Target, an ABM domain-containing protein from the fungus Exophiala (possibly one domain of it): MPIPVLVTVYPESDKVSRVEELVKWVTEEVRKNEPAVSDYRSYEGRGDEPEHTVFMIFFHIENEEELHKRKSLPHHQHIAKVTDEEQLMRRPLKYVVLNGLTQWSR
Starting binder, a nanobody: QVQLVESGGGLVQAGGSLRLSCAASGRPLSIYYMGWFRQAPGKERESVAAISWNGGITHYADSVKGRFTISRDNSKNTVYLQMNSLKPEDTAVYYCAALDSFGGLRAGWYDYWGQGTQVTVSS

The two are predicted to dock like this:
């Protein structure tokens, strides 16, 4: 069964627009080059202050081995390089594998 | 949880070379972005080098660029720091660190740390 994953991205307060560009770029790269990934969506989370801005990326992936293997793909390597060179992040990306708890809809 | 153990430190004359090793256990090293950091007495810890999971991306502090080389051998669960053209200002305790994420040259990002190995460069 595909596993749900949440990735949280923590841009520096003065780099939010640049990180948004990269999130959009990588979304397309994942669509093209990561067939193990499905149900992909991303959100900008805004708080009271610019330093509270995050991006949240939610997707399903076939298994944990695929989650590990994707780190070596060119677009993930590119993101790693750019985020360091341009000092884009206030903290490292956080990956959380999720378990369903509750849900309902109208 | 990964455990990290550094080795290869020692006393060396200026202009000399040393090779540090960082052996990992408990978890495959291939899941971590790895870094080398150092701390001299009375100074804040500073970044030295970092390397991506498969070695495809390397990062170096300006103070060591061209002299130091970070590498990894995931089959041996080990990360290396080759230090050439050593200077007295390279004297420090050197630490290996690991991060399960995209890394770089920021010490505060790394979750797992070794105990350190002393490097002393005499003039």
């Amino acid at each position: 069964m595909p596993i749900p994953v949440l990735v949280t991205v923590y841009p520096e307060s003065d780099k939010v627009s640049r990180v948004e560009e990269l999130v959009k770029w990588v979304t397309e790269e994942v669509r093209k080059n990561e067939p193990a990934v499905s149900d992909y969506r991303s959100y900008e989370g805004r708080g009271d202050e610019p330093e509270h801005t995050v991006f949240m990326i939610f997707f399903h992936i076939e298994n944990e081995e695929e989650l590990h293997k994707r780190k070596s793909l060119p677009h993930h390597q590119h993101i790693a390089k750019v985020t360091d060179e341009e000092q884009l992040m206030r903290r490292p990306l956080k990956y959380v594998v999720l378990n369903g708890l509750t849900q309902w809809s109208r | 949880q990964v455990q990290l153990v550094e080795s290869g430190g020692g006393l060396v004359q200026a202009g000399g070379s040393l090779r540090l090793s960082c052996a990992a256990s408990g978890r495959p090293l291939s899941i971590y972005y790895m870094g080398w950091f150092r701390q001299a007495p009375g100074k804040e810890r500073e970044s030295v080098a970092a390397i991506s999971w498969n070695g495809g991306i390397t990062h170096y502090a300006d103070s060591v660029k061209g002299r130091f080389t970070i590498s990894r051998d995931n089959s041996k669960n080990t990360v290396y720091l080759q230090m050439n053209s050593l200077k007295p200002e390279d004297t420090a305790v050197y630490y290996c660190a690991a991060l399960d994420s995209f890394g770089g040259l920021r010490a505060g990002w790394y979750d797992y740390w070794g105990q350190g190995t002393q490097v002393t460069v005499s003039s």

Residues in both chains are numbered sequentially along the sequences shown, not by an antibody scheme. Every structure and every binding outcome described here was computed, and none was checked by measurement.

The site on the target combined a helical surface with a neighboring strand and loops. The helices offered H68, K71, S72, H76, Q77, I79, A80, K81 and D84; Y95 lay in a strand; E12, M89, R90, R91, P92 and L93 lay in loops. It was therefore a mixed surface, with a greasy patch around I79, A80 and L93 and several charged or polar groups around it.

The starting nanobody met this surface with all three of its binding loops. In CDR1, I31 packed on H68, and its backbone hydrogen-bonded to K71. In CDR2, W53 packed on K71, N54 touched S72 and hydrogen-bonded to Q77, as did S52, I57 lay against Q77 and K81, and H59 met D84. In CDR3, L99 packed on P92, D100 formed a salt bridge with K71, the S101 side chain hydrogen-bonded to the backbone of L93, F102 sat on I79, A80 and L93, the R106 side chain reached the backbone of M89, and W109 covered M89, R91 and P92. This was the first current lead. Each mutant below was built on the current lead of its moment and compared with it.

The first mutant carried a single change, F102G, in CDR3. Computed binding went down by a large margin, and the lead stayed as it was. F102 had been the binder's contact with the target's greasy patch of I79, A80 and L93. Glycine has no side chain to put there, which probably explains the loss, although the model could not place the mutant reliably.

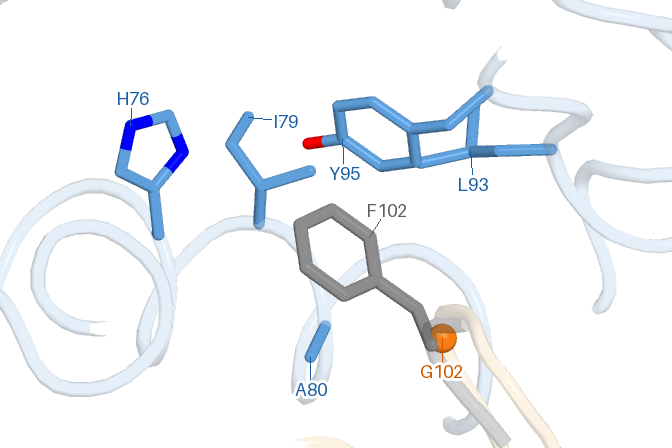
Close-up of F102G near target residues H76, I79, A80, L93 and Y95, with the old side chain in gray, the new one in orange and the target in blue. In every panel, a dashed line is a polar contact in that particular model; the description keeps to bonds found in a majority of the models.

Next came I31Q, alone, in CDR1. Predicted affinity was essentially unchanged, so the lead was kept. Isoleucine had packed on the target's H68; glutamine still did, and added a hydrogen bond to it. The bond from residue 31's backbone to K71 also remained. The new polar contact may simply have offset the loss of a greasier side chain.

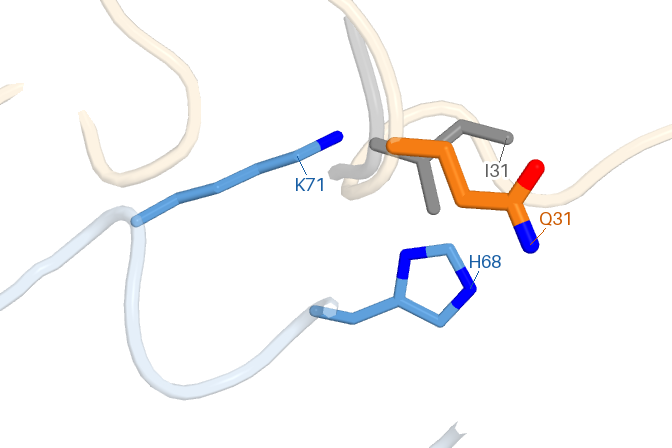
Close-up of I31Q near target residues H68 and K71.

Another mutant paired N54G in CDR2 with F102W in CDR3. Its predicted affinity fell, and the lead stood. N54 had touched S72 and hydrogen-bonded to Q77, interactions a glycine side chain cannot supply. Tryptophan kept an aromatic group at 102 but is bulkier than phenylalanine. With no dependable model of the mutant, the fall could not be assigned to either change.

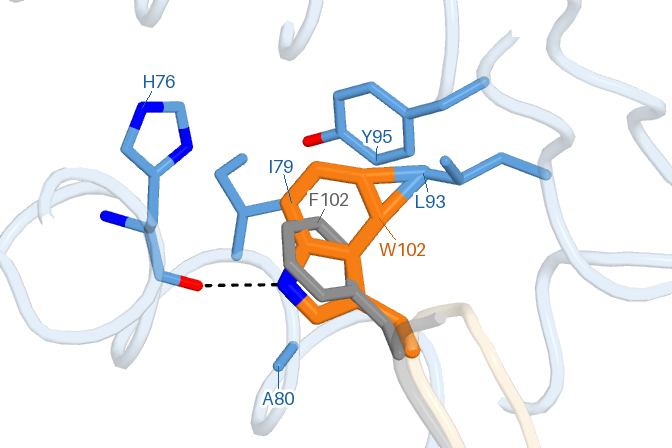
Close-up of F102W near target residues H76, I79, A80, L93 and Y95.

S101V was then tested by itself in CDR3. Computed binding dropped sharply, leaving the lead in place. The serine side chain had hydrogen-bonded to the backbone of the target's L93. Valine is close in size but cannot form hydrogen bonds through its side chain, so losing that bond is the likely reason. The mutant's own contacts were not resolved with confidence.

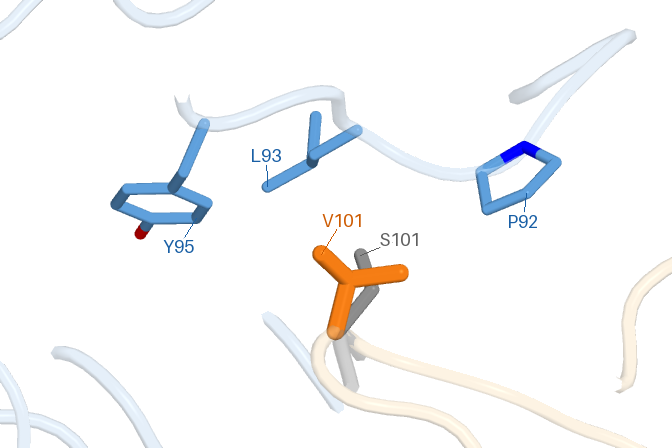
Close-up of S101V near target residues P92, L93 and Y95.

The following mutant joined G104Y and R106G, both in CDR3. Predicted affinity fell a long way, and neither change was carried forward. G104 had only grazed D84, whereas the R106 side chain had hydrogen-bonded to the backbone of M89. Glycine at 106 cannot replace that bond, a plausible part of the loss, but the bulky tyrosine at 104 arrived at the same time and no reliable pose separated the two.

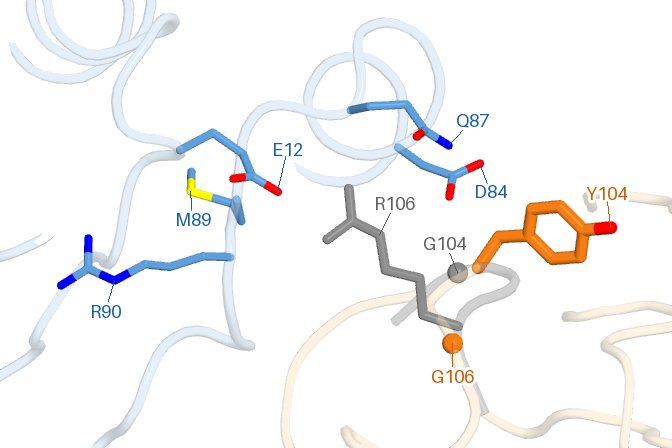
Close-up of R106G and G104Y, laid onto the earlier design's pose, near target residues E12, D84, Q87, M89 and R90.

Three changes came together in the next mutant: S30K and Y33F in CDR1, and S101E in CDR3. Computed binding went far down, and the lead was unchanged. S30 and Y33 had made only marginal contact, with H68 and A80 respectively, while S101 had bonded to the backbone of L93. Glutamate is larger than serine and charged, so it may have fitted poorly there. The trio was never split, and its pose was uncertain.

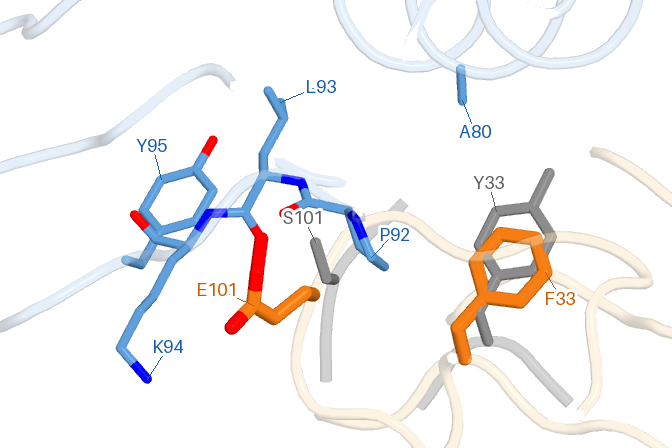
Close-up of S101E and Y33F near target residues A80, P92, L93, K94 and Y95.

I31N, W53Y and N54G were combined in another mutant, spanning CDR1 and CDR2. Predicted affinity fell, so the lead remained. These positions had met H68, K71, S72 and Q77 along the helical side of the site. All three replacements were smaller than the originals, and reduced coverage there could account for the result. Without a trustworthy structure, no single change could be blamed.

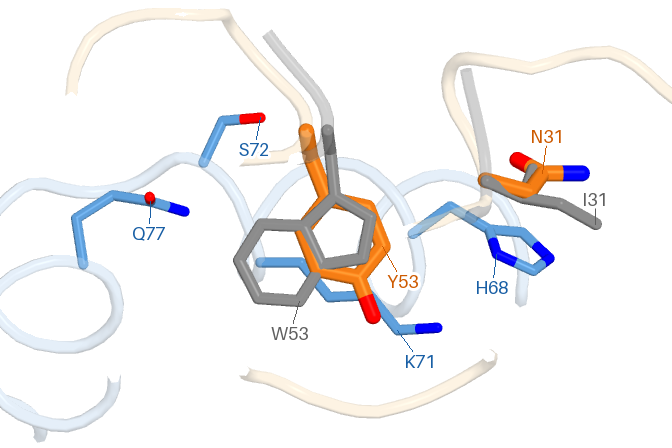
Close-up of W53Y and I31N near target residues H68, K71, S72 and Q77.

A further mutant held W53Y and I57N in CDR2 together with G103Y in CDR3. The computed binding went down heavily, and all three were dropped. W53 had packed on K71, I57 on Q77 and K81, and G103 had only brushed D84. Asparagine is more polar than isoleucine and less suited to greasy packing, which may have contributed. The other two changes could have mattered as much, and the new contacts were unclear.

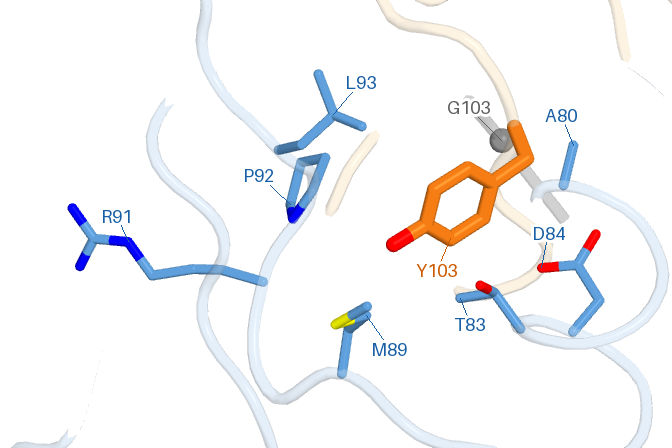
Close-up of G103Y near target residues A80, T83, D84, M89, R91, P92 and L93.

I31Y came next, on its own in CDR1. Predicted affinity rose, and I31Y became part of the current lead. The listed contacts were the same before and after: packing on H68 and a backbone hydrogen bond to K71. The contacts alone therefore don't explain the gain, though tyrosine's larger aromatic side chain may pack better against the histidine ring.

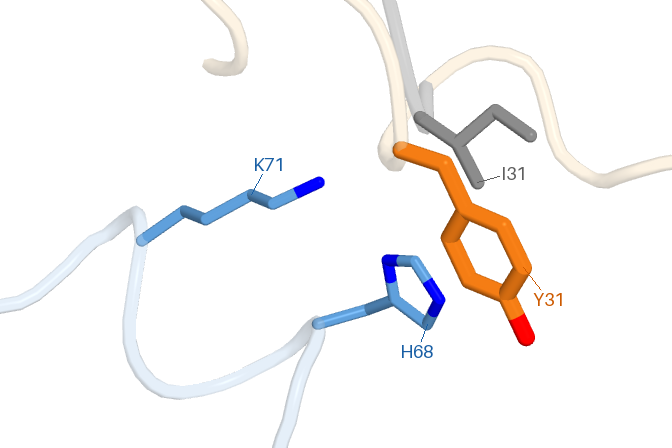
Close-up of I31Y near target residues H68 and K71.

On that lead, N54Y in CDR2 was combined with F102Y in CDR3. Computed binding went up again, and both changes were carried forward. In this lead's model N54 had only lightly touched S72 and Q77; Y54 packed on K71 and S72. Y102 kept the contacts with I79, A80 and L93, lost the one with T83, and gained packing and a hydrogen bond at H76. S52 regained its bond to Q77. Tyrosine's mix of aromatic surface and polar hydroxyl probably suited this mixed surface, but the two changes were not tested apart.

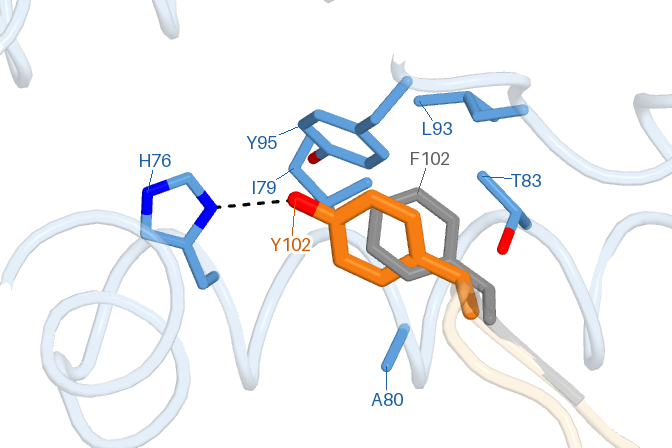
Close-up of F102Y near target residues H76, I79, A80, T83, L93 and Y95.

The next mutant returned position 31 to isoleucine with Y31I and added L105F and Y110F in CDR3. Predicted affinity fell, and the lead was kept. I31 still packed on H68 and kept the backbone bond to K71. Neither 105 nor 110 had a steady target contact in the mutant. Elsewhere, S52 lost its bond to Q77 and Y102 its packing on H76. Losing the aromatic group at 31 fits the fall, but the other two changes cannot be excluded.

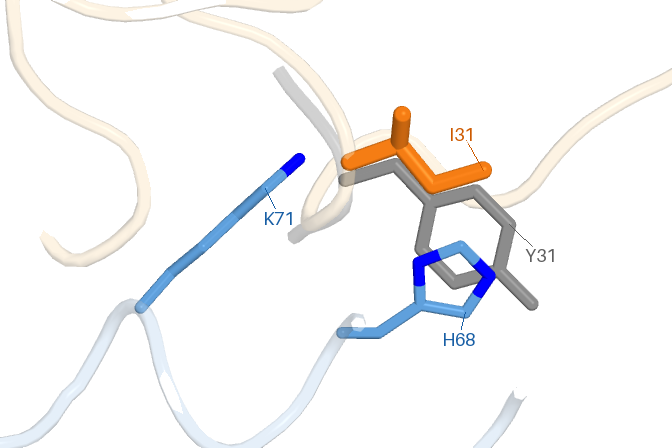
Close-up of Y31I near target residues H68 and K71.

D100Q and W109Y, both in CDR3, were then tried as a pair. Computed binding fell by a wide margin, so the lead held. D100 had formed a salt bridge with K71, and W109 had packed on M89, R91 and P92. Glutamine is neutral and cannot make a salt bridge, a likely cost, while tyrosine offers less surface than tryptophan. How the loss divided between them was not resolved.

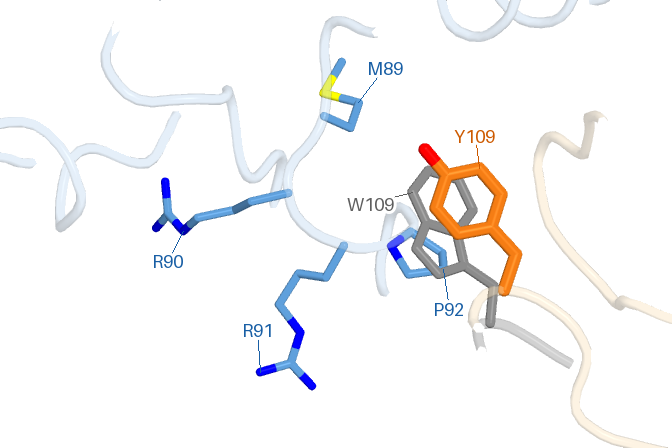
Close-up of W109Y near target residues M89, R90, R91 and P92.

Another trio followed: I57K in CDR2 with D100E and Y102V in CDR3. Predicted affinity dropped steeply, and none of the three was retained. I57K placed a positive charge where the isoleucine had packed beside the target's K81, so repulsion is one plausible cause. D100E kept the negative charge on a longer side chain, and Y102V removed both the ring and the hydroxyl that had met H76. The mutant's pose was too uncertain to rank these effects.

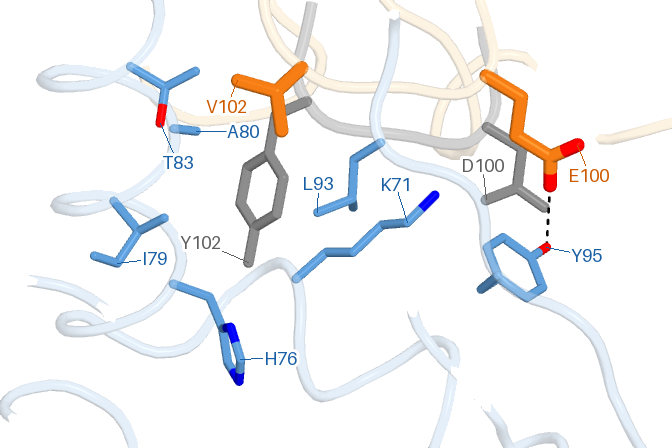
Close-up of Y102V and D100E near target residues K71, H76, I79, A80, T83, L93 and Y95.

Two CDR1 changes, P28T and Y31L, made up the next mutant. Computed binding went down, and the lead did not move. Position 28 had no steady target contact before or after. L31 still packed on H68 and kept its backbone bond to K71, but Y102 lost its packing on H76. Leucine is greasy without being aromatic, which may be why it fell short of tyrosine, though P28T was not tested separately.

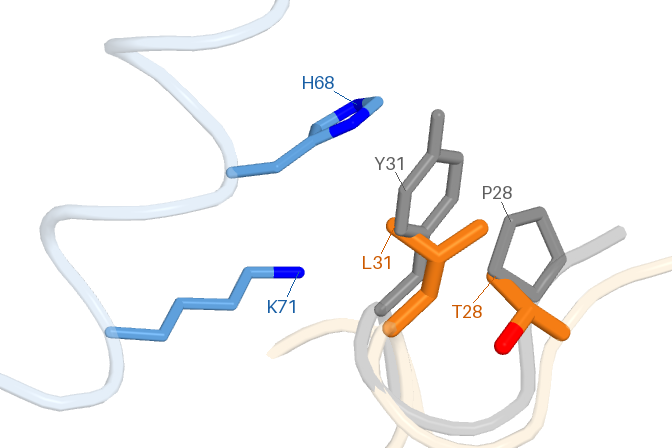
Close-up of Y31L and P28T near target residues H68 and K71.

Y31I returned in a mutant that also carried Y54G in CDR2. Predicted affinity fell, and the lead was retained. I31 made the same listed contacts with H68 and K71 as Y31 had. At 54, the tyrosine's packing on K71 and S72 shrank to a light touch on S72 and Q77. The missing side chain at 54 probably contributed, together with the lost ring at 31.

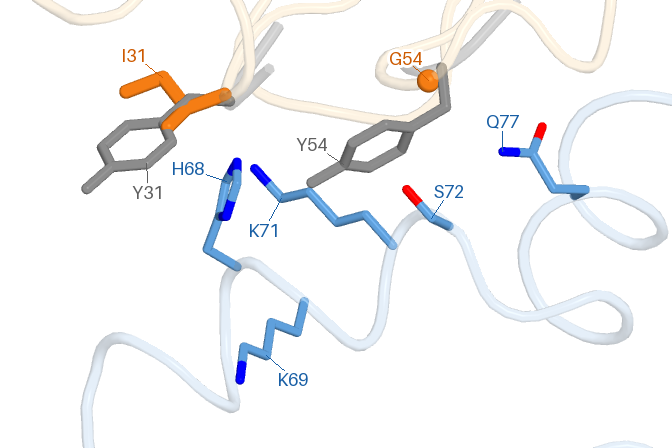
Close-up of Y31I and Y54G near target residues H68, K69, K71, S72 and Q77.

Y31N tested position 31 alone. The computed binding went down, leaving the lead as it was. Asparagine replaced packing on H68 with a hydrogen bond to it, and the backbone bond to K71 survived. Because nothing else was changed, the fall belongs to this substitution, and it suggests that one polar contact did not make up for the tyrosine's packing.

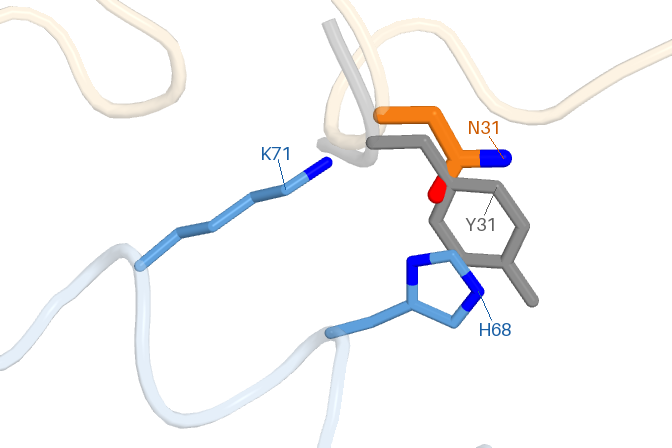
Close-up of Y31N near target residues H68 and K71.

W109V was likewise a single change, in CDR3. Predicted affinity fell far, and the lead stayed. Tryptophan had packed on M89, R91 and P92; valine kept only P92. The surroundings shifted too: H59 lost its hydrogen bond to D84 and Y102 its contacts with H76, while Y33 gained a bond to D84 and Y102 gained contact with T83 and a backbone bond to L93. Those gains did not compensate, probably because valine is too small to cover the loop surface.

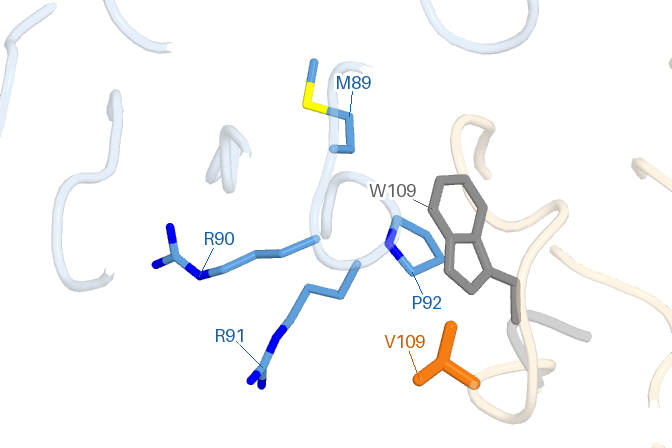
Close-up of W109V near target residues M89, R90, R91 and P92.

At position 54 in CDR2, Y54H was examined alone. Predicted affinity stayed about level, so the lead was not replaced. Tyrosine had packed on K71 and S72, and histidine kept only the S72 contact. Histidine still provides a flat aromatic ring, which may be enough at this position.

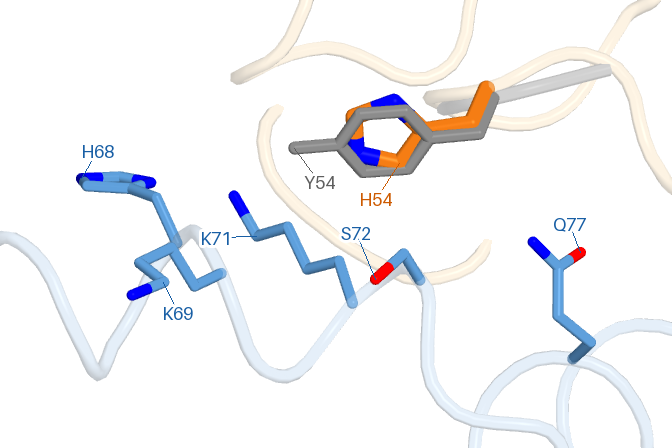
Close-up of Y54H near target residues H68, K69, K71, S72 and Q77.

The last mutant combined L105F, G108N and D111E, all in CDR3. Computed binding went up, and the three changes joined the lead together. The contacts don't explain why. Residue 105 only grazed D84 before and after, and 108 and 111 had no steady target contact in either model. Some interactions even disappeared: S52 and R106 lost hydrogen bonds to Q77 and Q87, and I57 its packing on Q77. An effect on the loop's own shape is possible but unproven, and no one change can take the credit.

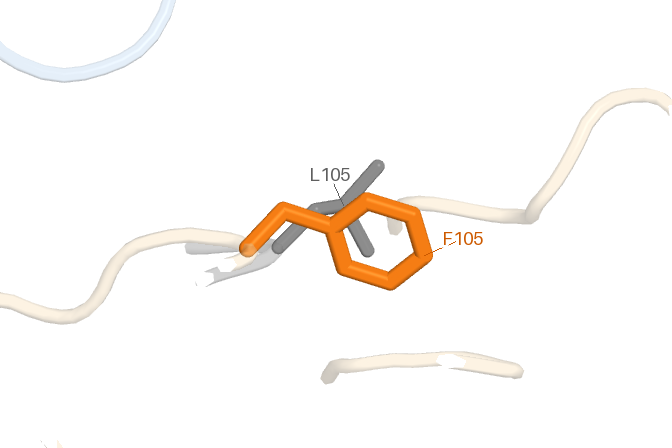
Close-up of L105F, with no target residue close enough to be drawn.

That mutant was the overall best, with predicted affinity far above the starting nanobody's. It carried I31Y, N54Y, F102Y, L105F, G108N and D111E.
Final design: QVQLVESGGGLVQAGGSLRLSCAASGRPLSYYYMGWFRQAPGKERESVAAISWYGGITHYADSVKGRFTISRDNSKNTVYLQMNSLKPEDTAVYYCAALDSYGGFRANWYEYWGQGTQVTVSS

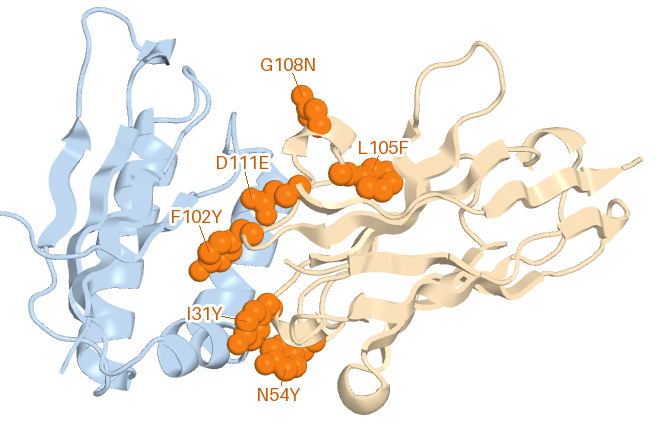
The whole final complex, with the target in pale blue, the binder in pale orange and the side chains that differ from the start as orange spheres.

The final model, held with moderate confidence, kept the original layout. It also showed R106 in a salt bridge with the target's E12, and D100 touching and hydrogen-bonding to Y95 as well as bridging to K71.

For this target, the predictions favored an aromatic side chain at the center of CDR3. Position 102 needed to fill the patch of I79, A80 and L93: glycine alone was very costly, and tyrosine, which also reached H76, was part of a gain. Tryptophan and valine appeared only in mutants that fell, alongside other changes. Position 109 called for a broad side chain over M89, R91 and P92, since valine alone lost heavily; tyrosine there was tested only beside D100Q.

Position 101 favored a small side chain able to hydrogen-bond to the backbone of L93. Valine alone failed badly in the predictions, and glutamate fell within a trio. Aspartate at 100 suited the positive charge of K71, and arginine at 106 suited M89's backbone and the acidic E12, but their replacements were always tested with other changes, so those two preferences are less certain.

On the helical side, tyrosine was the best residue seen at 31, facing H68. Isoleucine and glutamine were about equal to each other, asparagine was worse than tyrosine, and leucine trailed in a paired test. The bond to K71 came from the backbone there and persisted in every variant with a clear model. At 54, an aromatic ring near K71 and S72 seemed sufficient, as tyrosine and histidine scored alike, while glycine appeared only in mutants that fell. Keeping W53 and a greasy I57 was the safer choice, though neither was tested alone.

The predictions thus advised against emptying the central contacts, trading the serine at 101 for a side chain that cannot hydrogen-bond, or adding positive charge beside K81. They also left a caution: L105F, G108N and D111E helped as a group without any clear new contact, so a useful change need not touch the target, and its cause may stay unknown.